The target is a pyridoxamine 5'-phosphate oxidase from Actinomycetota. The site of interest is a short helix and the loops on either side of it, a stretch rich in alanine and proline with some acidic residues near its start. The binder is a 63-residue minibinder.

Target sequence: MGQVYEQIDGKIRDFLMAQRVFFVATAPSGADGHVNVSPKGLTDSFAVIGPHQVAYYEYGGSGIETMAHLRENGRIVLMVCAFDGPPKIYRLHGRGEAVLAEDPRAAELIAHFPAPPHVGLRSIVVIDVTRVSDSCGYGVPLMSYEGDRDLLVRF

Starting binder sequence: SVEMWVEYFMNLLRKVKEAKERGEEPSETNVDALKATLKKFKKEGHIEIYKELKKELEEVLAM

A model of the two together, with the target as the first chain:
Amino acid sequence: MGQVYEQIDGKIRDFLMAQRVFFVATAPSGADGHVNVSPKGLTDSFAVIGPHQVAYYEYGGSGIETMAHLRENGRIVLMVCAFDGPPKIYRLHGRGEAVLAEDPRAAELIAHFPAPPHVGLRSIVVIDVTRVSDSCGYGVPLMSYEGDRDLLVRF
Amino acid sequence: SVEMWVEYFMNLLRKVKEAKERGEEPSETNVDALKATLKKFKKEGHIEIYKELKKELEEVLAM
Repeated sequence: MGQVYEQIDGKIRDFLMAQRVFFVATAPSGADGHVNVSPKGLTDSFAVIGPHQVAYYEYGGSGIETMAHLRENGRIVLMVCAFDGPPKIYRLHGRGEAVLAEDPRAAELIAHFPAPPHVGLRSIVVIDVTRVSDSCGYGVPLMSYEGDRDLLVRF
Repeated sequence: SVEMWVEYFMNLLRKVKEAKERGEEPSETNVDALKATLKKFKKEGHIEIYKELKKELEEVLAM
């Protein structure tokens, strides 16, 4: 049992910005294509630009499939859930565009984030949010945050 | 944090300065990011940081 919201309000924004991970799903238009789902870090890599627009930093991995799907049809959903405190799931549905790090628009988009990008930014995925929904999240287990894996040294 | 954004600004500024010292056209993307970061400092009330870094950017661009 869930609700549909007209926009990302302050309560939803605060919830989204508090979580440590979110999930992104995209799919090709063809019936034989595969749905892609990617986990993404949320703390410094996610921005709520406005009541109908969010963005996240894309560094690679399964992001290549995401970029191909967005170019084909733009369909995207972002899911965020609570692993501690009150259970809740939010889904942000919309149309996404991958703005390359070299694109002239990138600089203005980056300014909306709580932190600048790390070295190796490939794109900024900008989502025009067309549907905001929630669900209870009772099936999501409780977990403790122990830190980001980005503490690994890279040379 | 504001410290992370200052470090980001200084790293981009160094790249633009080095390009100008080589007689090359600096990256348009890097210059745009410097300007957007200044606007962020001003909008968020970091006025002294804004003034100082704006002056540094103007000096580098005038090289």

All structures and binding changes described here were predicted by computation, not observed in an experiment.

At the start, the binder's first helix lay against the target's proline-rich loop. M4 packed on target A115 and P116, W5 on I110 and P114 through P116, and Y8 on I110, P116 and P117. W5 also hydrogen-bonded to the backbone of P114. From the binder's second helix, T29 hydrogen-bonded to the backbone of target E102, A36 rested on A107, and K40 packed on A111 while bonding to the backbone of A111 and F113.

Each design was made from, and compared with, the best one so far, called the template. Mutations are always in the binder, and residues numbered above 100 always belong to the target.

## Design 1: positions 4 and 40

M4N/K40R was predicted to leave the minibinder a weaker binder. The model could not place it reliably, so its new contacts were unknown. Asparagine is shorter and more polar than the methionine that had covered A115 and P116. Arginine keeps lysine's charge, but its broad, flat tip may have suited the backbone of A111 and F113 less well. Either mutation could have been responsible.

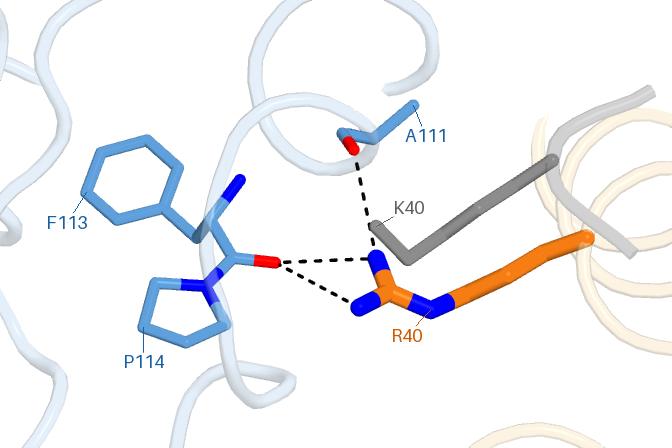
K40R near target A111, F113 and P114, with the old side chain in gray, the new one in orange and target residues in blue. Throughout, dashed lines are the polar contacts of just the one model drawn; only those that persist from model to model count as bonds in the text.

## Design 2: positions 36 and 40

Against the template, A36K/K40E was predicted to give a poorer binder, and its position on the target was uncertain. Backbone carbonyls accept hydrogen bonds, which lysine can donate and charged glutamate cannot, so the bonds from position 40 were probably lost. A36K also put a long, charged side chain where a methyl group had met A107.

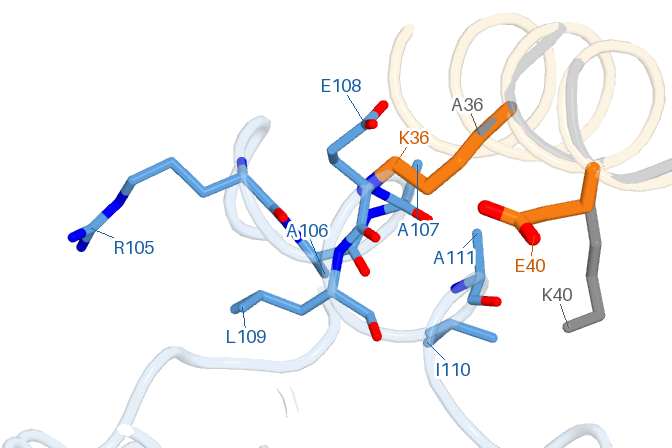
A36K/K40E laid onto the template's pose, beside target R105 through A111.

## Design 3: positions 33 and 36

The takeaway for A33V/A36K was that predicted binding deteriorated. In the second helix, A33 had only grazed A107, while A36 had packed against it. No dependable arrangement emerged for the variant. A36K had now appeared in two weaker designs, suggesting that lysine fitted poorly there, although valine's effect could not be separated out.

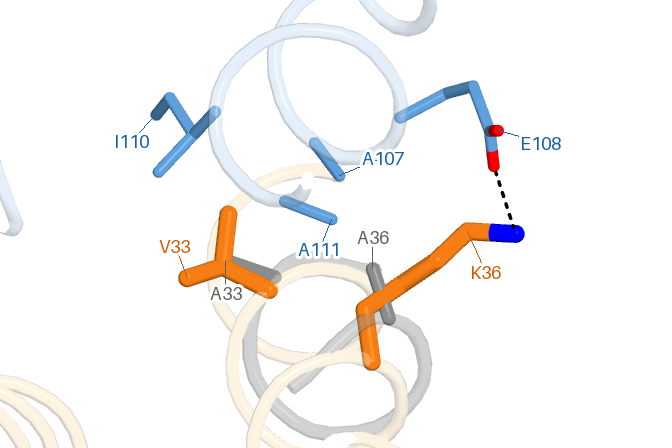
A33V/A36K near target A107, E108, I110 and A111.

## Design 4: positions 36 and 40

A36N/K40E made for a weaker binder in the prediction, again without a trustworthy pose. Asparagine is smaller than lysine, but it still presented a polar group to the methyl of A107. Because the charge reversal at position 40 was repeated too, this design could not show whether asparagine alone would be tolerated.

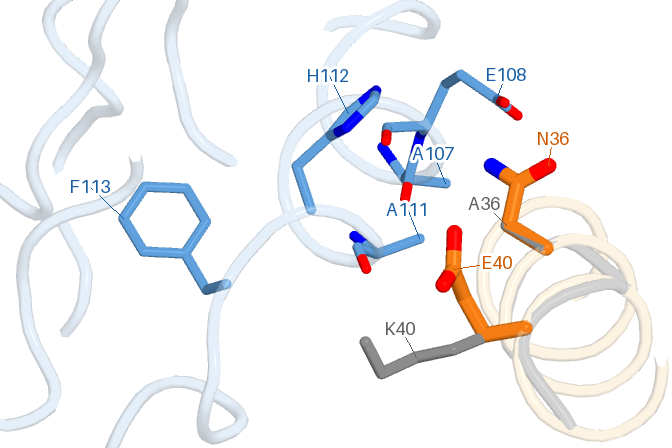
A36N/K40E laid onto the template's pose, near target A107, E108 and A111 through F113.

## Design 5: positions 29 and 32

Compared with the template, T29V/D32E was predicted to give a better binder. Valine resembles threonine with a methyl in place of the hydroxyl. Position 29 accordingly gave up its hydrogen bond to the E102 backbone and packed on E102, D103 and P104. E32, like the aspartate before it, only brushed P104 and A107.

Elsewhere, binder E28 gained contact with P104, and A33 replaced A36 against A107. The added packing plausibly outweighed the lost bond, since an exposed hydrogen bond must compete with water. Both mutations were carried into the new template.

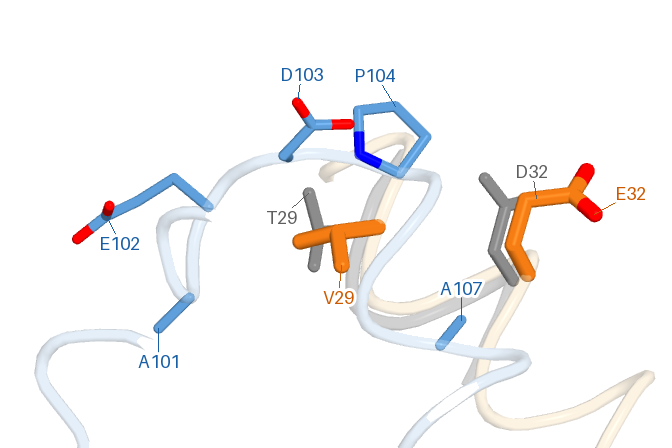
T29V/D32E beside target A101 through P104 and A107.

## Design 6: positions 8 and 28

With Y8H/E28M, predicted binding deteriorated sharply, and the model found no convincing placement. Y8 had spanned I110, P116 and P117. Aromatic faces pack well on proline rings, and the smaller, more polar histidine may have covered this patch less well. Methionine simultaneously replaced the glutamate lying on P104.

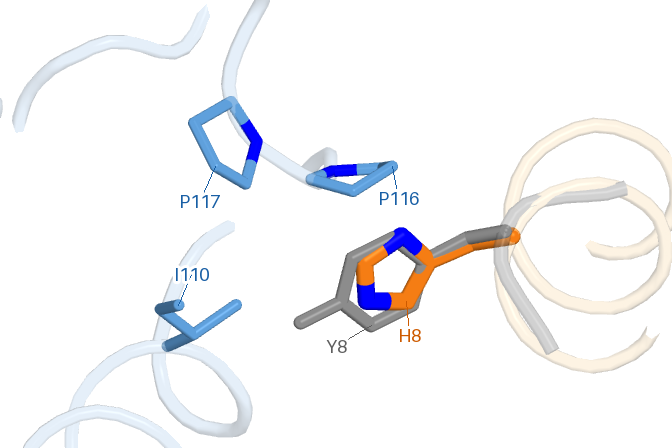
Y8H near target I110, P116 and P117.

## Design 7: positions 8 and 28

Y8F/E28Q was expected to leave a much weaker binder. Both mutations were conservative: phenylalanine lacks only tyrosine's hydroxyl, and glutamine keeps glutamate's shape without its charge. The template showed packing but no hydrogen bond to the target at either position, and the variant's pose was unreliable, so the contacts did not explain so large a loss.

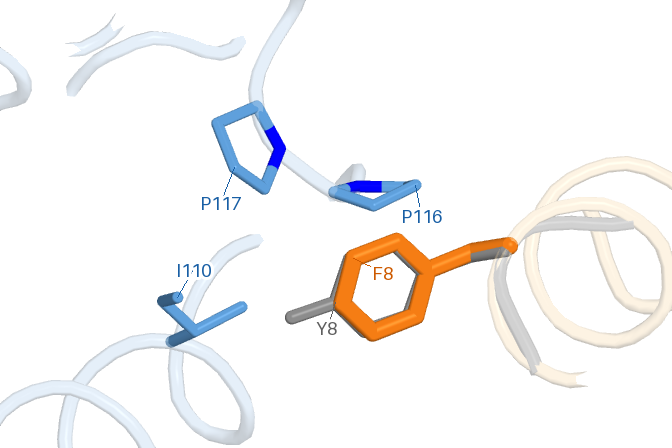
Y8F laid onto the template's pose, near target I110, P116 and P117.

## Design 8: positions 8 and 32

Relative to the template, Y8D/E32K was predicted to be a poorer binder, with no well-defined pose. Aspartate offered a short, charged side chain to the nonpolar surface that tyrosine had covered, while E32K reversed a charge at the fringe of P104 and A107. The predicted loss was smaller than in design 7, a reminder that chemical similarity is an imperfect guide.

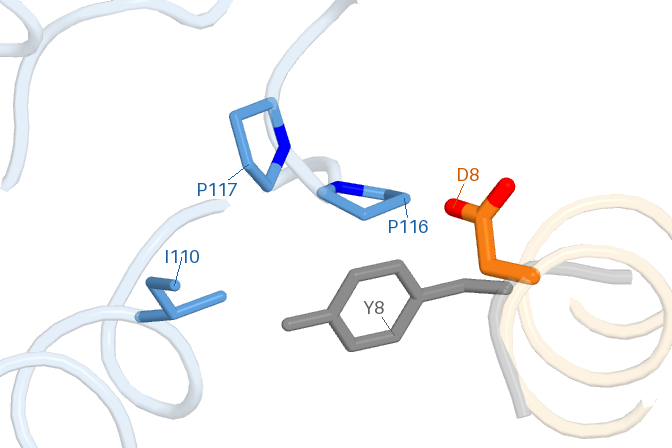
Y8D laid onto the template's pose, near target I110, P116 and P117.

## Design 9: positions 5 and 40

The result for W5Y/K40W was a steep fall in predicted binding. How the variant would sit remained unresolved. Tyrosine changed the size and polarity of the ring lying on I110 and P114 through P116. At position 40, a rigid, bulky tryptophan replaced the flexible lysine that reached the A111 backbone. Either change may have disturbed the fit.

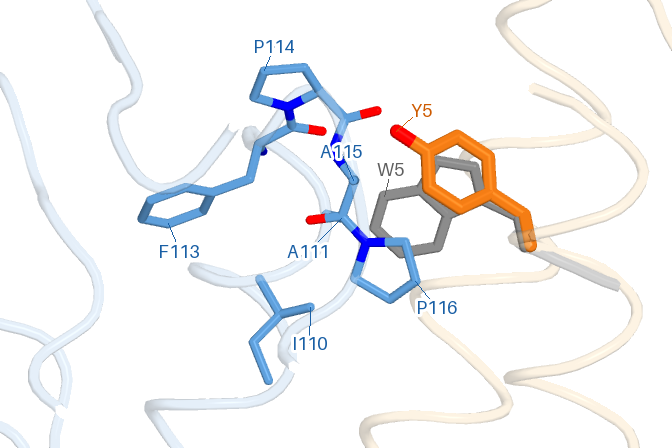
W5Y laid onto the template's pose, near target I110, A111 and F113 through P116.

## Design 10: positions 8 and 32

Y8L/E32D produced a much weaker binder in the model, which could not dock it with confidence. E32D merely restored the starting residue at a position that hardly touched the target. Suspicion therefore fell mainly on leucine, which is hydrophobic but lacks the reach and flat face that tyrosine had offered P116 and P117.

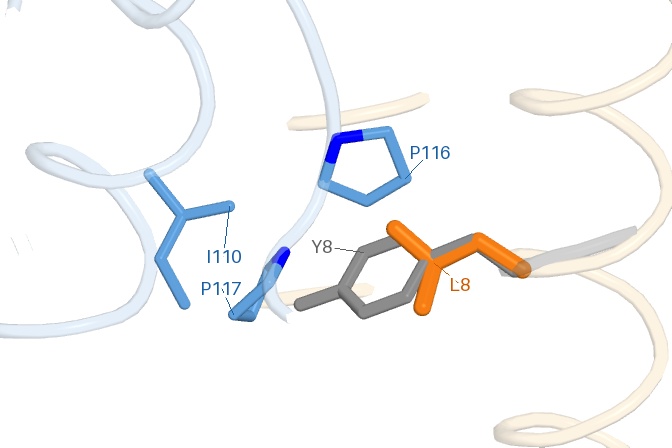
Y8L laid onto the template's pose, near target I110, P116 and P117.

## Design 11: positions 8 and 29

Set against the template, Y8L/V29A was predicted to be a far poorer binder. Alanine removed the branches with which V29 had packed on E102, D103 and P104, and leucine again displaced the ring at position 8. Both helices may thus have lost packing, though the pose was too uncertain to confirm it.

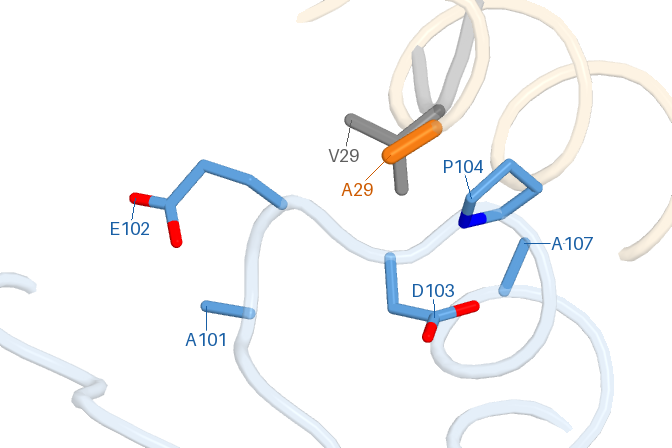
V29A beside target A101 through P104 and A107.

## Design 12: positions 4 and 32

The takeaway for M4Q/E32L was that predicted binding improved. Q4 kept methionine's contact with P116 but let go of A115. L32 packed on P104, which glutamate had only skimmed. Setting a nonpolar side chain against the proline ring was the likelier source of the gain, although neither mutation was tested alone. Both entered the template.

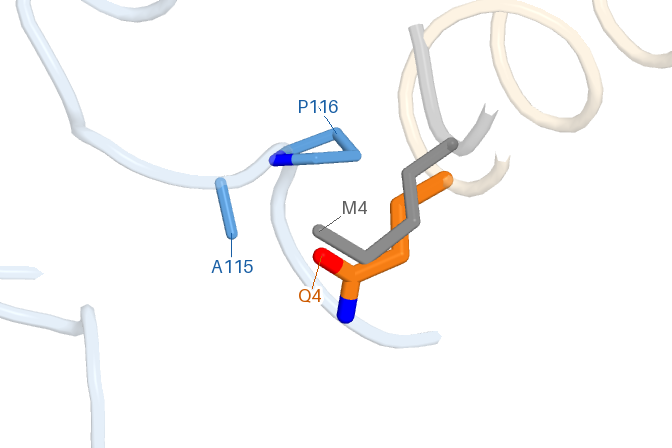
M4Q near target A115 and P116.

## Design 13: positions 29 and 33

V29W/A33F was predicted to leave a much weaker binder. Here the new contacts could be read. F33 extended alanine's contact with A107 to A106 and I110, and binder A36 regained A107. However, W29 touched only E102, whereas valine had also reached P104, and binder E28 lost P104 as well. The two large rings may have wedged this end of the helix away from the target. Gaining contacts in one place did not guarantee a better overall fit.

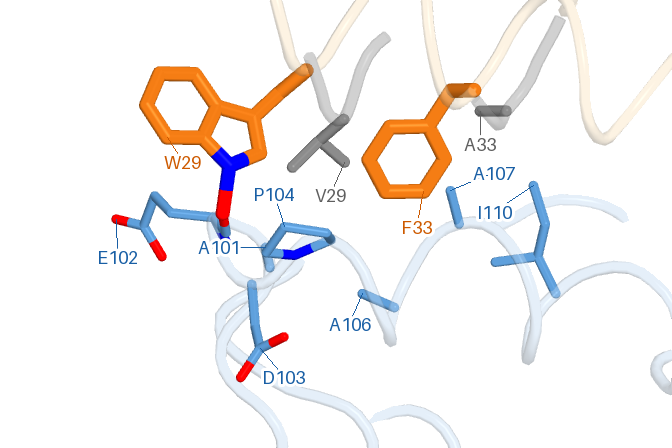
V29W/A33F beside target A101 through P104, A106, A107 and I110.

## Design 14: positions 8 and 29

Against the template, Y8Q/V29F was expected to give a far poorer binder, and no credible pose was found. Glutamine removed the aromatic face from I110, P116 and P117. Phenylalanine, like tryptophan before it, may have been too large for valine's place beside E102 and P104.

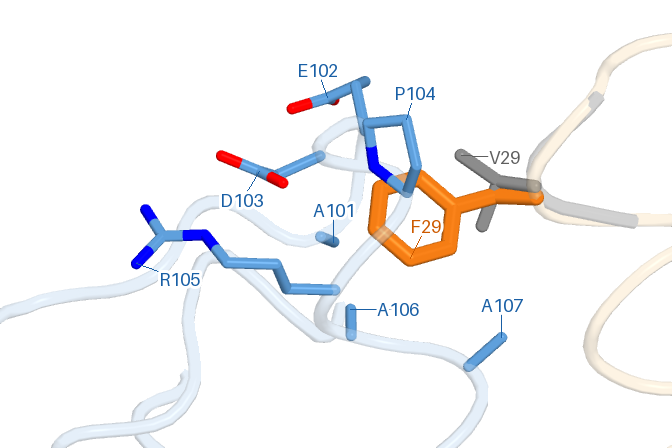
V29F laid onto the template's pose, beside target A101 through A107.

## Design 15: positions 5 and 33

With W5F/A33I, predicted binding improved. F5 kept tryptophan's packing on I110, A115 and P116 and exchanged P114 for F113. Phenylalanine cannot make tryptophan's hydrogen bond to P114, but the backbone of binder S1 now bonded to that residue's backbone. I33 held A107 and also reached I110.

Binder A36 regained A107, while Y8 lost I110 and E28 lost P104. The two new hydrophobic side chains may together have fitted more snugly around I110. Both were kept in the template.

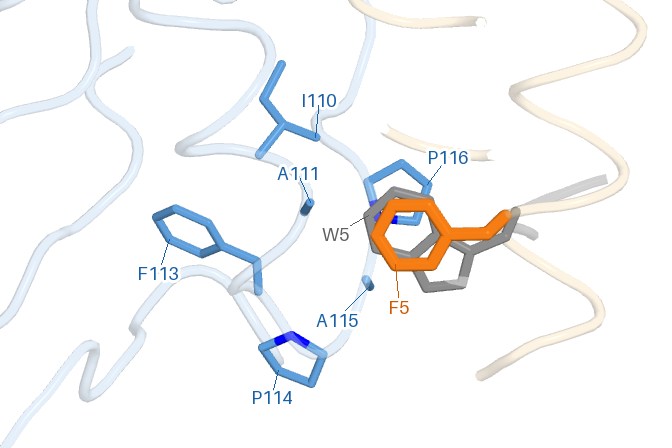
W5F near target I110, A111 and F113 through P116.

## Design 16: positions 4 and 40

Q4R/K40L left a much weaker binder in the prediction, with its placement in doubt. Leucine has no side-chain donor, so it could not keep lysine's bonds to the backbone of A111 and F113. Arginine also brought bulk and charge to the spot where glutamine had rested on P116.

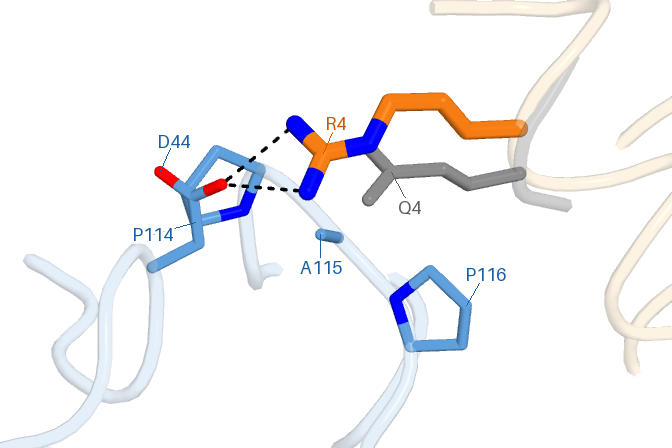
Q4R near target D44 and P114 through P116.

## What the target wants

The best binder overall was design 15, which carried M4Q/W5F/T29V/D32L/A33I relative to the start. It was predicted to bind far better than the starting design, and its interface was modelled with confidence.

Final binder sequence: SVEQFVEYFMNLLRKVKEAKERGEEPSEVNVLILKATLKKFKKEGHIEIYKELKKELEEVLAM

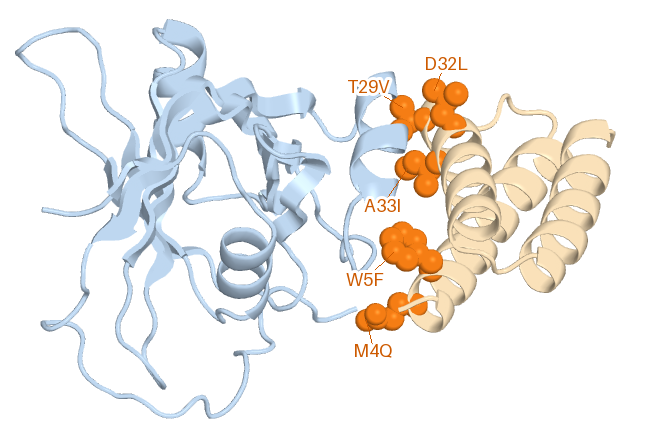
The whole final complex, with the target in pale blue, the binder in pale orange and the side chains that differ from the start as orange spheres.

Because mutations always came in pairs, the preferences at single positions are inferences. On the binder's first helix, the predictions favored aromatic rings against the proline-rich loop: phenylalanine at 5, meeting target I110, F113, A115 and P116, and tyrosine at 8, on P116 and P117. Glutamine sufficed at position 4, and the backbone of S1 supplied a hydrogen bond to P114.

On the second helix, they favored aliphatic side chains of modest size: valine at 29 against E102, leucine at 32 on P104, isoleucine at 33 on A107 and I110, and alanine at 36 against A107 and E108. Lysine at 40 provided a flexible donor for the backbone of A111 and F113.

The predictions argued against replacing Y8 or K40, since every design that did so fared worse, even with a close chemical relative. They also disfavored polar residues at 36, alanine at 29, and large aromatic rings at 29, whether alone on that helix or together with another at 33.